Q: The target is a ubiquitin-conjugating enzyme/RWD-like protein: MAQIPRNFRLLEELEKGEKGIGDGTCSYGLANDDLLMHDWHATILGPPHSVHENRIYSLKIYCGEKYPDEPPVVHFASRINIPSVNAQTGLVEPGRLPCLAQWRRNYSLETILTELRREMSTLGRKLPQPAEGTMF

The starting binder is a nanobody: QVQLQESGGGLVQAGGSLRLSCAASGSSFKIFLLTWYRQAPGKQREWVATMLGKIRTLYASSVEGRFTLSRDNAKNTVYLQMNSLKPEDTAVYYCNLIRGYSQYWGQGTQVTVSS

The two are predicted to dock like this:
Amino acid sequence: MAQIPRNFRLLEELEKGEKGIGDGTCSYGLANDDLLMHDWHATILGPPHSVHENRIYSLKIYCGEKYPDEPPVVHFASRINIPSVNAQTGLVEPGRLPCLAQWRRNYSLETILTELRREMSTLGRKLPQPAEGTMF
Amino acid sequence: QVQLQESGGGLVQAGGSLRLSCAASGSSFKIFLLTWYRQAPGKQREWVATMLGKIRTLYASSVEGRFTLSRDNAKNTVYLQMNSLKPEDTAVYYCNLIRGYSQYWGQGTQVTVSS
């Protein structure tokens, strides 16, 4: 069974991301006109009833040449204090997010953003947060 | 260097409408992530609405159904159409642009809604 080429997989993800995923609370798209689709931009709307409520979080995502066989590199650009994110750099630590720690080819940008938003609902509620609108 | 200029604020009666503009100027670039915030006297700044990329828009629950984002790519401008205005919408409205790790703010435009 032939695997779908990287660029077709990313074009499928682009269509989903531009429509808005998870009832529209997460979105993602290309950050530039690079035909190899390396650089992506994403947003997460902070979950209601959390310390993140009504905050818009900007993320940068890098899909390397071996994506989706290898995971992307994910950074928060907007400052955030949640366990999966390096407090100094905004890097989403691969060992601290389940889908990145046990990456599988059928996982996606949607998978990553959904897990991050879920962490914000369950764990971030109890952690002090940087001032709204600050950047790494 | 990016500069943001808000315009379109003013005094309006409750039930009225205003359209705010946020025009971006600088080197050739496209607006990707533009957010409207507002701040009333003595209150914390509040998120109002966000435009992401070409078509994605998000709204705070307090304004959903009344406020609408749109854009004019030729003018590099994002609009916030505010309908059915209420006294509680009175605030200084700011636009904010995020590109990568850089963040840009406008100077703000006053909206006052009288009873």
């Amino acid at each position: 069974m032939a695997q779908i080429p990287r660029n077709f997989r990313l074009l499928e993800e682009l269509e989903k991301g531009e429509k808005g995923i998870g009832d529209g609370t997460c979105s993602y798209g290309l950050a530039n006109d690079d035909l190899l689709m390396h650089d992506w931009h994403a947003t997460i709307l902070g979950p209601p009833h959390s310390v993140h409520e009504n905050r818009i979080y900007s993320l940068k995502i890098y899909c390397g040449e071996k994506y989706p066989d290898e995971p992307p590199v994910v950074h928060f650009a907007s400052r955030i204090n949640i366990p999966s994110v390096n407090a100094q750099t905004g890097l989403v630590e691969p060992g601290r997010l389940p889908c990145l720690a046990q990456w599988r080819r059928n996982y996606s940008l949607e998978t990553i953003l959904t897990e991050l938003r879920r962490e914000m609902s369950t764990l971030g509620r109890k952690l002090p947060q940087p001032a709204e609108g600050t950047m790494f | 260097q990016v500069q943001l200029q808000e315009s379109g604020g003013g005094l309006v009666q409750a039930g009225g409408s205003l359209r705010l503009s946020c025009a971006a100027s600088g080197s050739s670039f496209k607006i990707f992530l533009l957010t409207w915030y507002r701040q009333a006297p003595g209150k914390q700044r509040e998120w109002v609405a966000t435009m992401l990329g070409k078509i994605r828009t998000l709204y705070a629950s307090s304004v959903e159904g009344r406020f609408t984002l749109s854009r004019d790519n030729a003018k590099n401008t994002v609009y916030l159409q505010m309908n059915s205005l209420k006294p509680e919408d009175t605030a200084v409205y700011y636009c904010n642009l995020i590109r990568g790790y850089s963040q840009y703010w406008g100077q703000g435009t006053q909206v006052t809604v009288s009873s």

Where is the site?

A: It centres on target strands carrying S27, H41, T43, S58 and K60, bordered by helical E18 and loops around A31 and M135. All structures and binding changes here are computed, not measured. Numbering is sequential along each chain, with no antibody scheme.

Q: What does G100Q in CDR3 do?

A: The starting binder has no reliable pose, so G100's contacts are unknown. Predicted binding is weaker. The variant is also unplaced, leaving the loss unexplained.

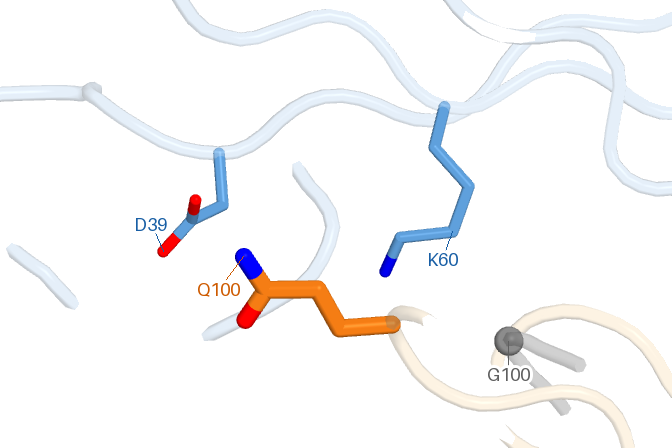
G100Q near target D39 and K60, with the old side chain gray, the new orange and target residues blue. These views use one predicted model apiece and draw its polar contacts as dashes; the text follows the consensus of the predictions, so the two can differ.

Q: And I98T with Y101L, in the same loop?

A: Neither old residue has assignable contacts. The pair ranks lower, still without a dependable pose. The start remains the reference, the best design so far, on which each variant is built and judged.

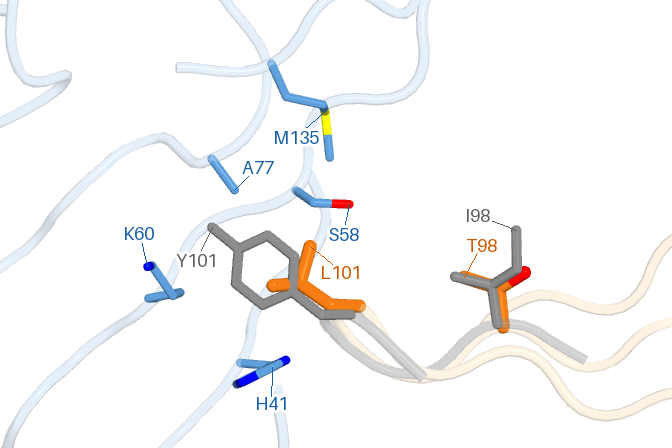
Y101L and I98T near target H41, S58 and K60, with the old binder overlaid on the new pose.

Q: What about L52Q in CDR2?

A: L52's partners are likewise unknown. Predicted binding is stronger, making this the reference. Q52 hydrogen-bonds to target S27 and T43 and rests against H41. Pairing with those hydroxyls may help settle the loop on the strands.

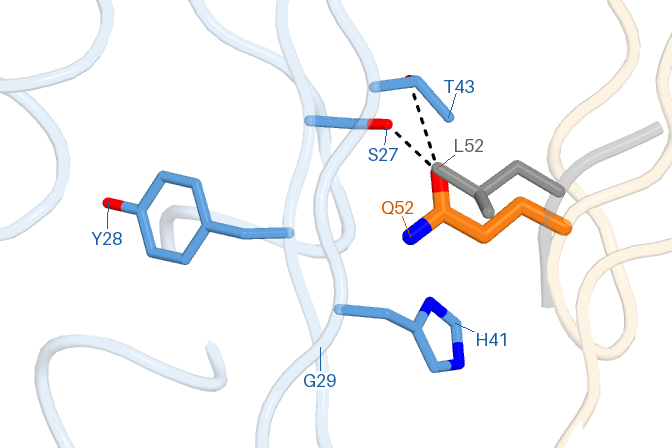
L52Q beside target S27, H41 and T43.

Q: How do R99K and Q103A in CDR3 fare?

A: R99 grazes target A31 and D33, while Q103 lies against M135. Predicted binding is essentially unchanged, and the reference stays. K99 brushes target H41 and A103 still meets M135. Binder I98 gains contact with target M135, perhaps offsetting contacts lost by binder G100 and Y101.

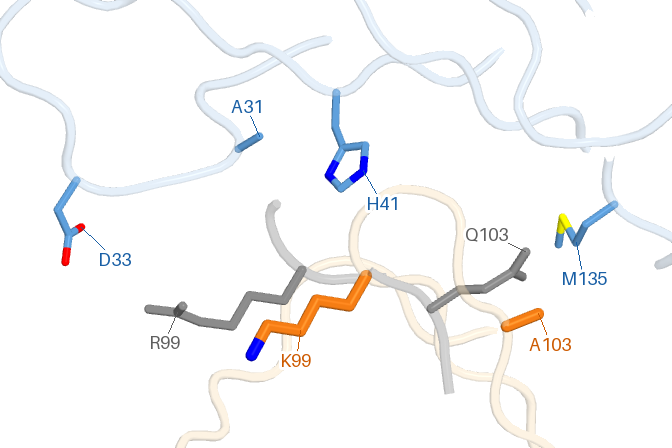
Q103A and R99K with target A31, D33, H41 and M135.

Q: What happens with K54S in CDR2?

A: K54 has no steady contact with the target. The substitution is predicted to be harmful, and the pose becomes uncertain. The contacts don't explain why.

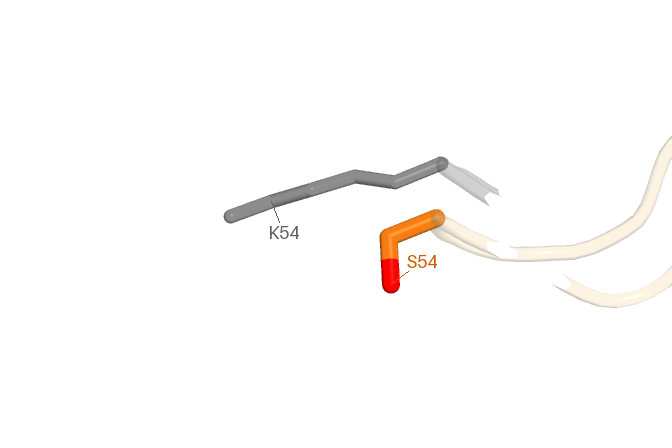
K54S, with no target residue close enough to draw.

Q: Suppose I31P, L33Y, Q52T and N96A come together?

A: In CDR1, I31 lies along target L30, A31 and N32, and L33 against T43. Q52 bonds to target S27 and T43, and CDR3's N96 skims M135. Predicted binding is much weaker, with no clear pose. Proline might distort CDR1, but no substitution can be singled out.

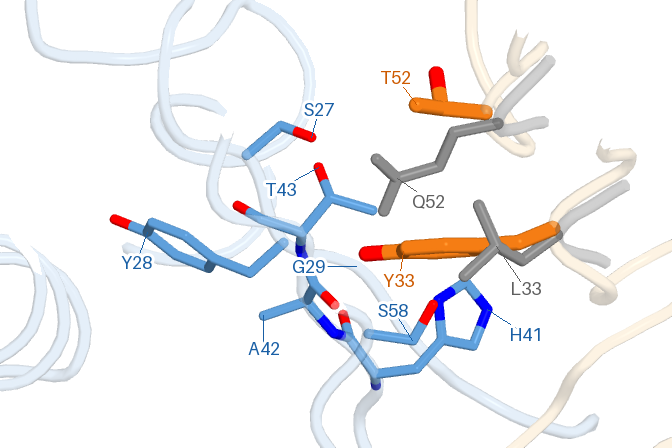
L33Y and Q52T overlaid on the earlier pose, near target S27, H41 and T43.

Q: What of I31Y, Q52Y, G100I and Q103F?

A: I31 and Q52 sit as before, G100 shares a backbone hydrogen bond with target A31, and Q103 meets M135. This variant ranks far lower and cannot be placed reliably. Branched isoleucine may not suit the backbone shape that glycine allows.

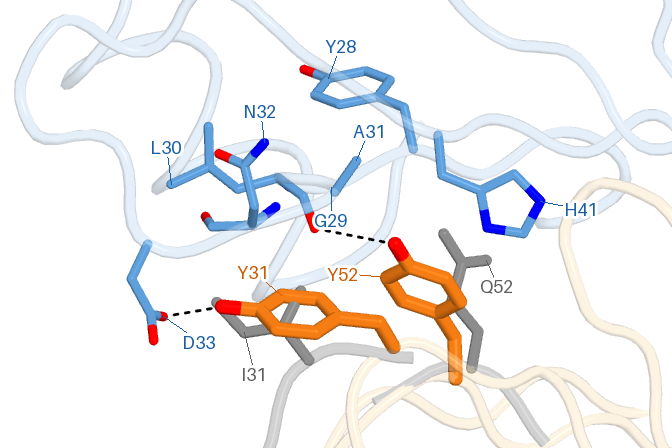
Q52Y and I31Y near target L30, A31, N32 and H41.

Q: And I31L, F32I, G100K and Y101F?

A: I31 and G100 both meet target A31, F32 grazes H41, and Y101 lies against D39 and K60, hydrogen-bonding to D39. The predicted effect is strongly negative, and the pose is unresolved. Phenylalanine lacks tyrosine's hydroxyl, but any of the four could be responsible.

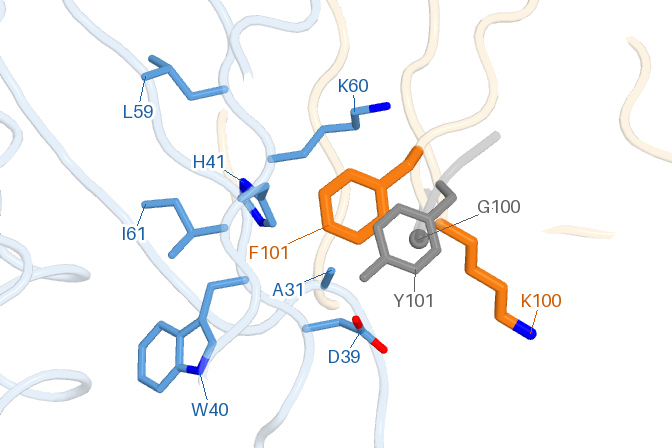
Y101F and G100K near target A31, D39, H41 and K60.

Q: How about L58T, R99L, G100R and Y101K?

A: CDR2's L58 lightly touches target G24, T43 and I56, while the CDR3 trio reaches A31, D33, D39 and K60. Predicted binding is sharply reduced, with no trustworthy pose. Added positive charge near target K60 may contribute.

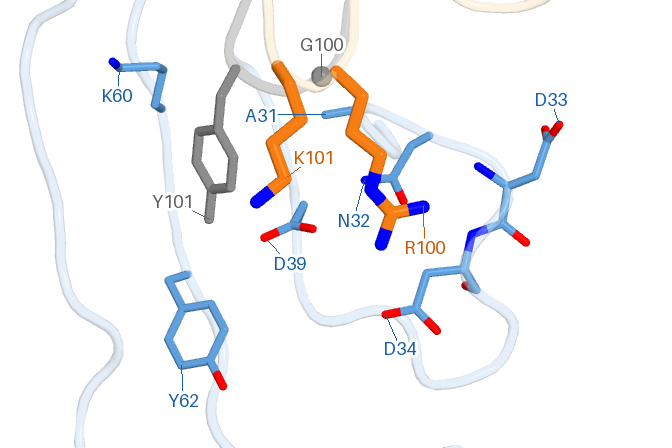
Y101K and G100R overlaid on the earlier pose, near target D33, D39 and K60.

Q: What do I31Y, Q52F and G53S do?

A: In the reference, still the L52Q variant, I31 covers target L30 to N32, Q52 bonds to S27 and T43, and G53 has no steady partner. Predicted binding is improved, and all three carry forward.

Y31 keeps that packing and adds a hydrogen bond to target D33. F52 spreads over target S27 to G29 and H41 to T43, while S53 stays free. Binder I55 and R56 reach the target helix, though G100 loses its bond to target A31. Broader aromatic packing plausibly outweighs the lost bonds.

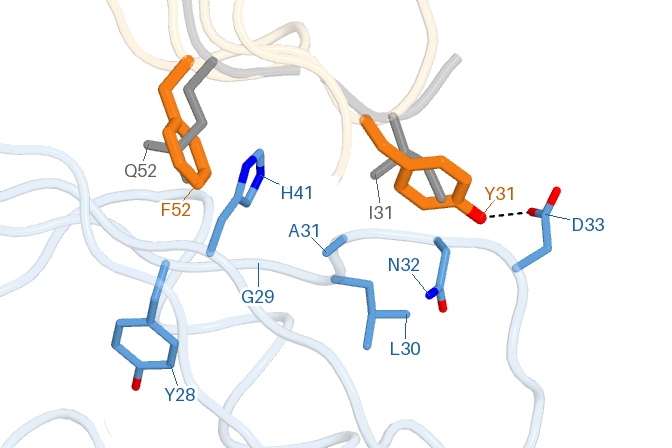
Q52F and I31Y near target Y28, L30, D33 and H41.

Q: And Y31R with Q103W?

A: Y31 holds target L30 to D33, and Q103 rests on M135. The pair ranks far lower, without a credible pose. Arginine may not replace the ring's packing, or tryptophan may crowd its neighbours.

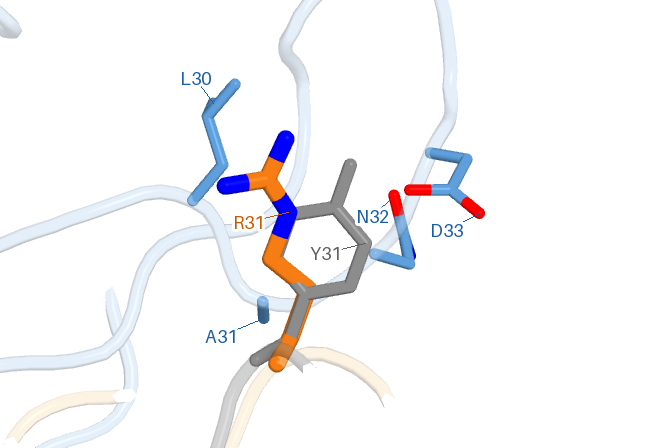
Y31R beside target L30, A31, N32 and D33.

Q: What about L33G with F52L?

A: L33 touches target T43, and F52 spans the strands around S27 and H41. The predicted effect is positive, giving a new reference with a shifted pose. G33 only skims target T43, while L52 contacts T25 to S27 and T43, with a backbone hydrogen bond to S27.

Binder F32, T50 and S53 gain contacts with target H41, I56 and E18 respectively, while Y31 leaves L30 to N32. Smaller side chains may let the binder reseat.

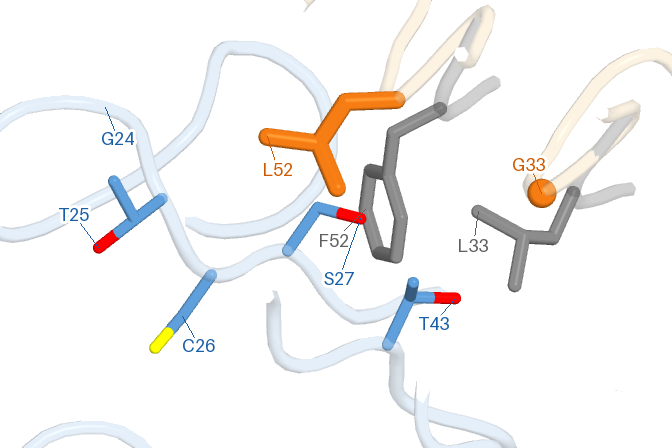
F52L and L33G near target T25, S27 and T43, with the old binder overlaid on the new pose.

Q: How do F32Y, L52Y, R56W and L58P fare?

A: F32 meets target E18 and H41, L52 sits around S27, R56 grazes K19, D23 and G24, and L58 rests on L45. Predicted binding is far weaker, and placement is uncertain. Extra bulk or proline's restricted backbone could disrupt CDR2.

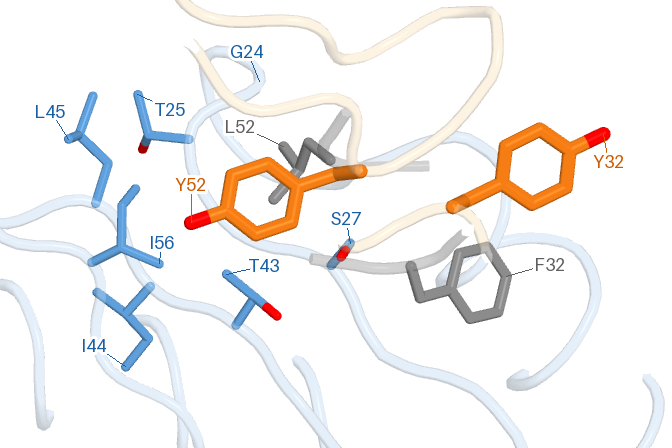
L52Y and F32Y overlaid on the earlier pose, near target S27, T43 and L45.

Q: What happens with G33D, L52F, K54S and Y101F?

A: G33 and L52 adjoin target T43, K54 forms a salt bridge with E18, and Y101 lies against K60, A77 and F136. The set is predicted to be helpful and becomes the reference.

Binder D33 hydrogen-bonds to target H41 and T43. F52 covers target S27 and T43, S54 touches E18 without the salt bridge, and F101 adds H75. Y31 regains target L30 to N32, although the contacts just gained by binder F32, T50 and S53 disappear. The carboxylate's bonds may drive the gain, but nothing isolates them. K54S ranks lower alone in an earlier background, so it may merely be carried along.

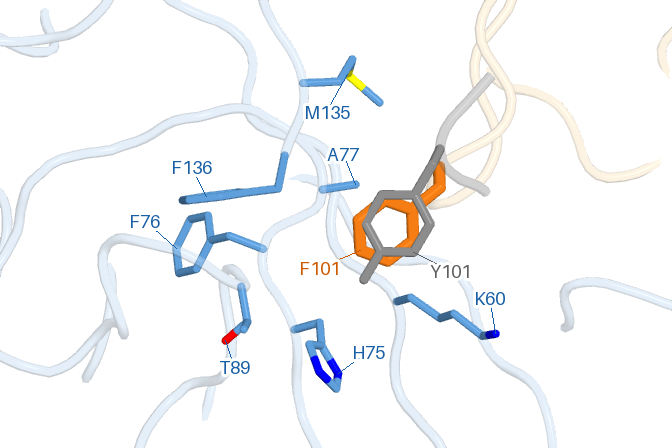
Y101F among target K60, H75, A77 and F136.

Q: And Y31N, R56Q and G100M?

A: Y31 hydrogen-bonds to target N32 and D33, R56 to S27, and G100's backbone to H41 and S58. Predicted binding is about the same, so the reference stays. N31 retains only target A31, and Q56 bonds to E18's backbone. M100 keeps the backbone bonds and adds packing against target A31, H41 and K60, possibly compensating for the lost ring.

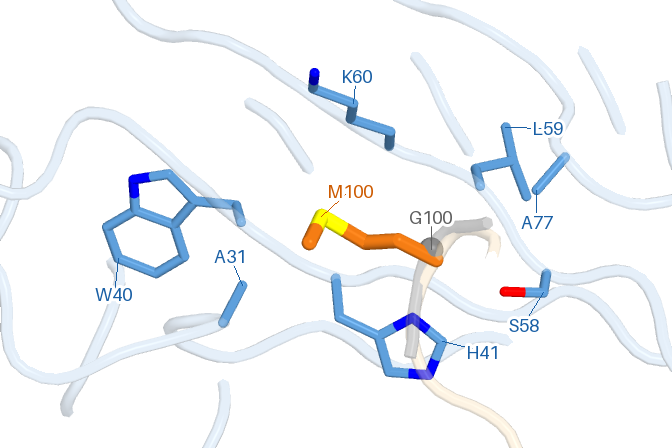
G100M near target A31, H41, S58 and K60.

Q: What about Y31L, R56H, I98Q and F101I?

A: Y31 and R56 bond as just described, I98 lies on target S58 and M135, and F101 sits among K60, H75, A77 and F136. Predicted binding is greatly reduced. L31 and I101 merely graze target L30 and A77 respectively, H56 meets G24, and Q98 bonds to S58. Binder K30, D33 and R45 also lose polar contacts. Thinner packing in CDR1 and CDR3 probably loosens the interface.

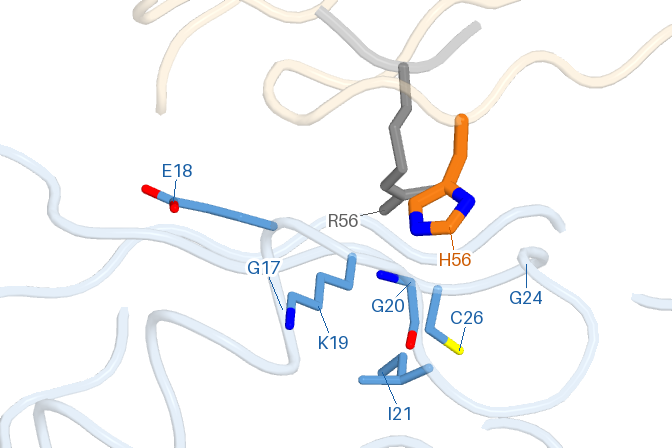
R56H near target E18, G20 and G24.

Q: Which design is best overall?

A: The one carrying I31Y, L33D, L52F, G53S, K54S and Y101F ranks far higher than the start and has a confidently predicted interface: QVQLQESGGGLVQAGGSLRLSCAASGSSFKYFDLTWYRQAPGKQREWVATMFSSIRTLYASSVEGRFTLSRDNAKNTVYLQMNSLKPEDTAVYYCNLIRGFSQYWGQGTQVTVSS

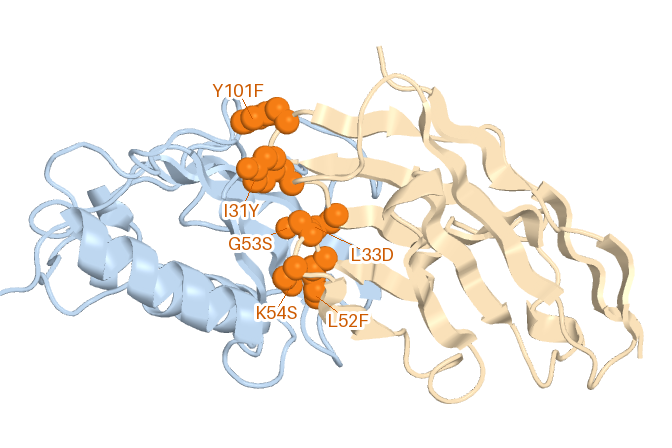
The final complex, with the target pale blue, the binder pale orange and side chains that differ from the start as orange spheres.

Q: What does this target want from a binder?

A: The predictions favor a polar centre flanked by aromatic packing. At the centre, binder D33 bonds to target H41 and T43, and the backbone at binder position 100 bonds to target H41 and S58. Around it, binder Y31 covers target L30 to D33, F52 covers S27 and T43, and F101 fits between K60 and F136. Binder W47, L58 and I98 add hydrophobic contact with target L45, I56 and M135, while binder K30 pairs with target D33.

Leucine also serves at binder position 52, and N31 with Q56 and M100 is predicted to be harmless. The predictions disfavor combinations placing leucine, isoleucine or lysine at 101, tyrosine at 52, a large aromatic at 103, or proline at 31 or 58. These lessons come from grouped substitutions, so each may depend on its neighbours.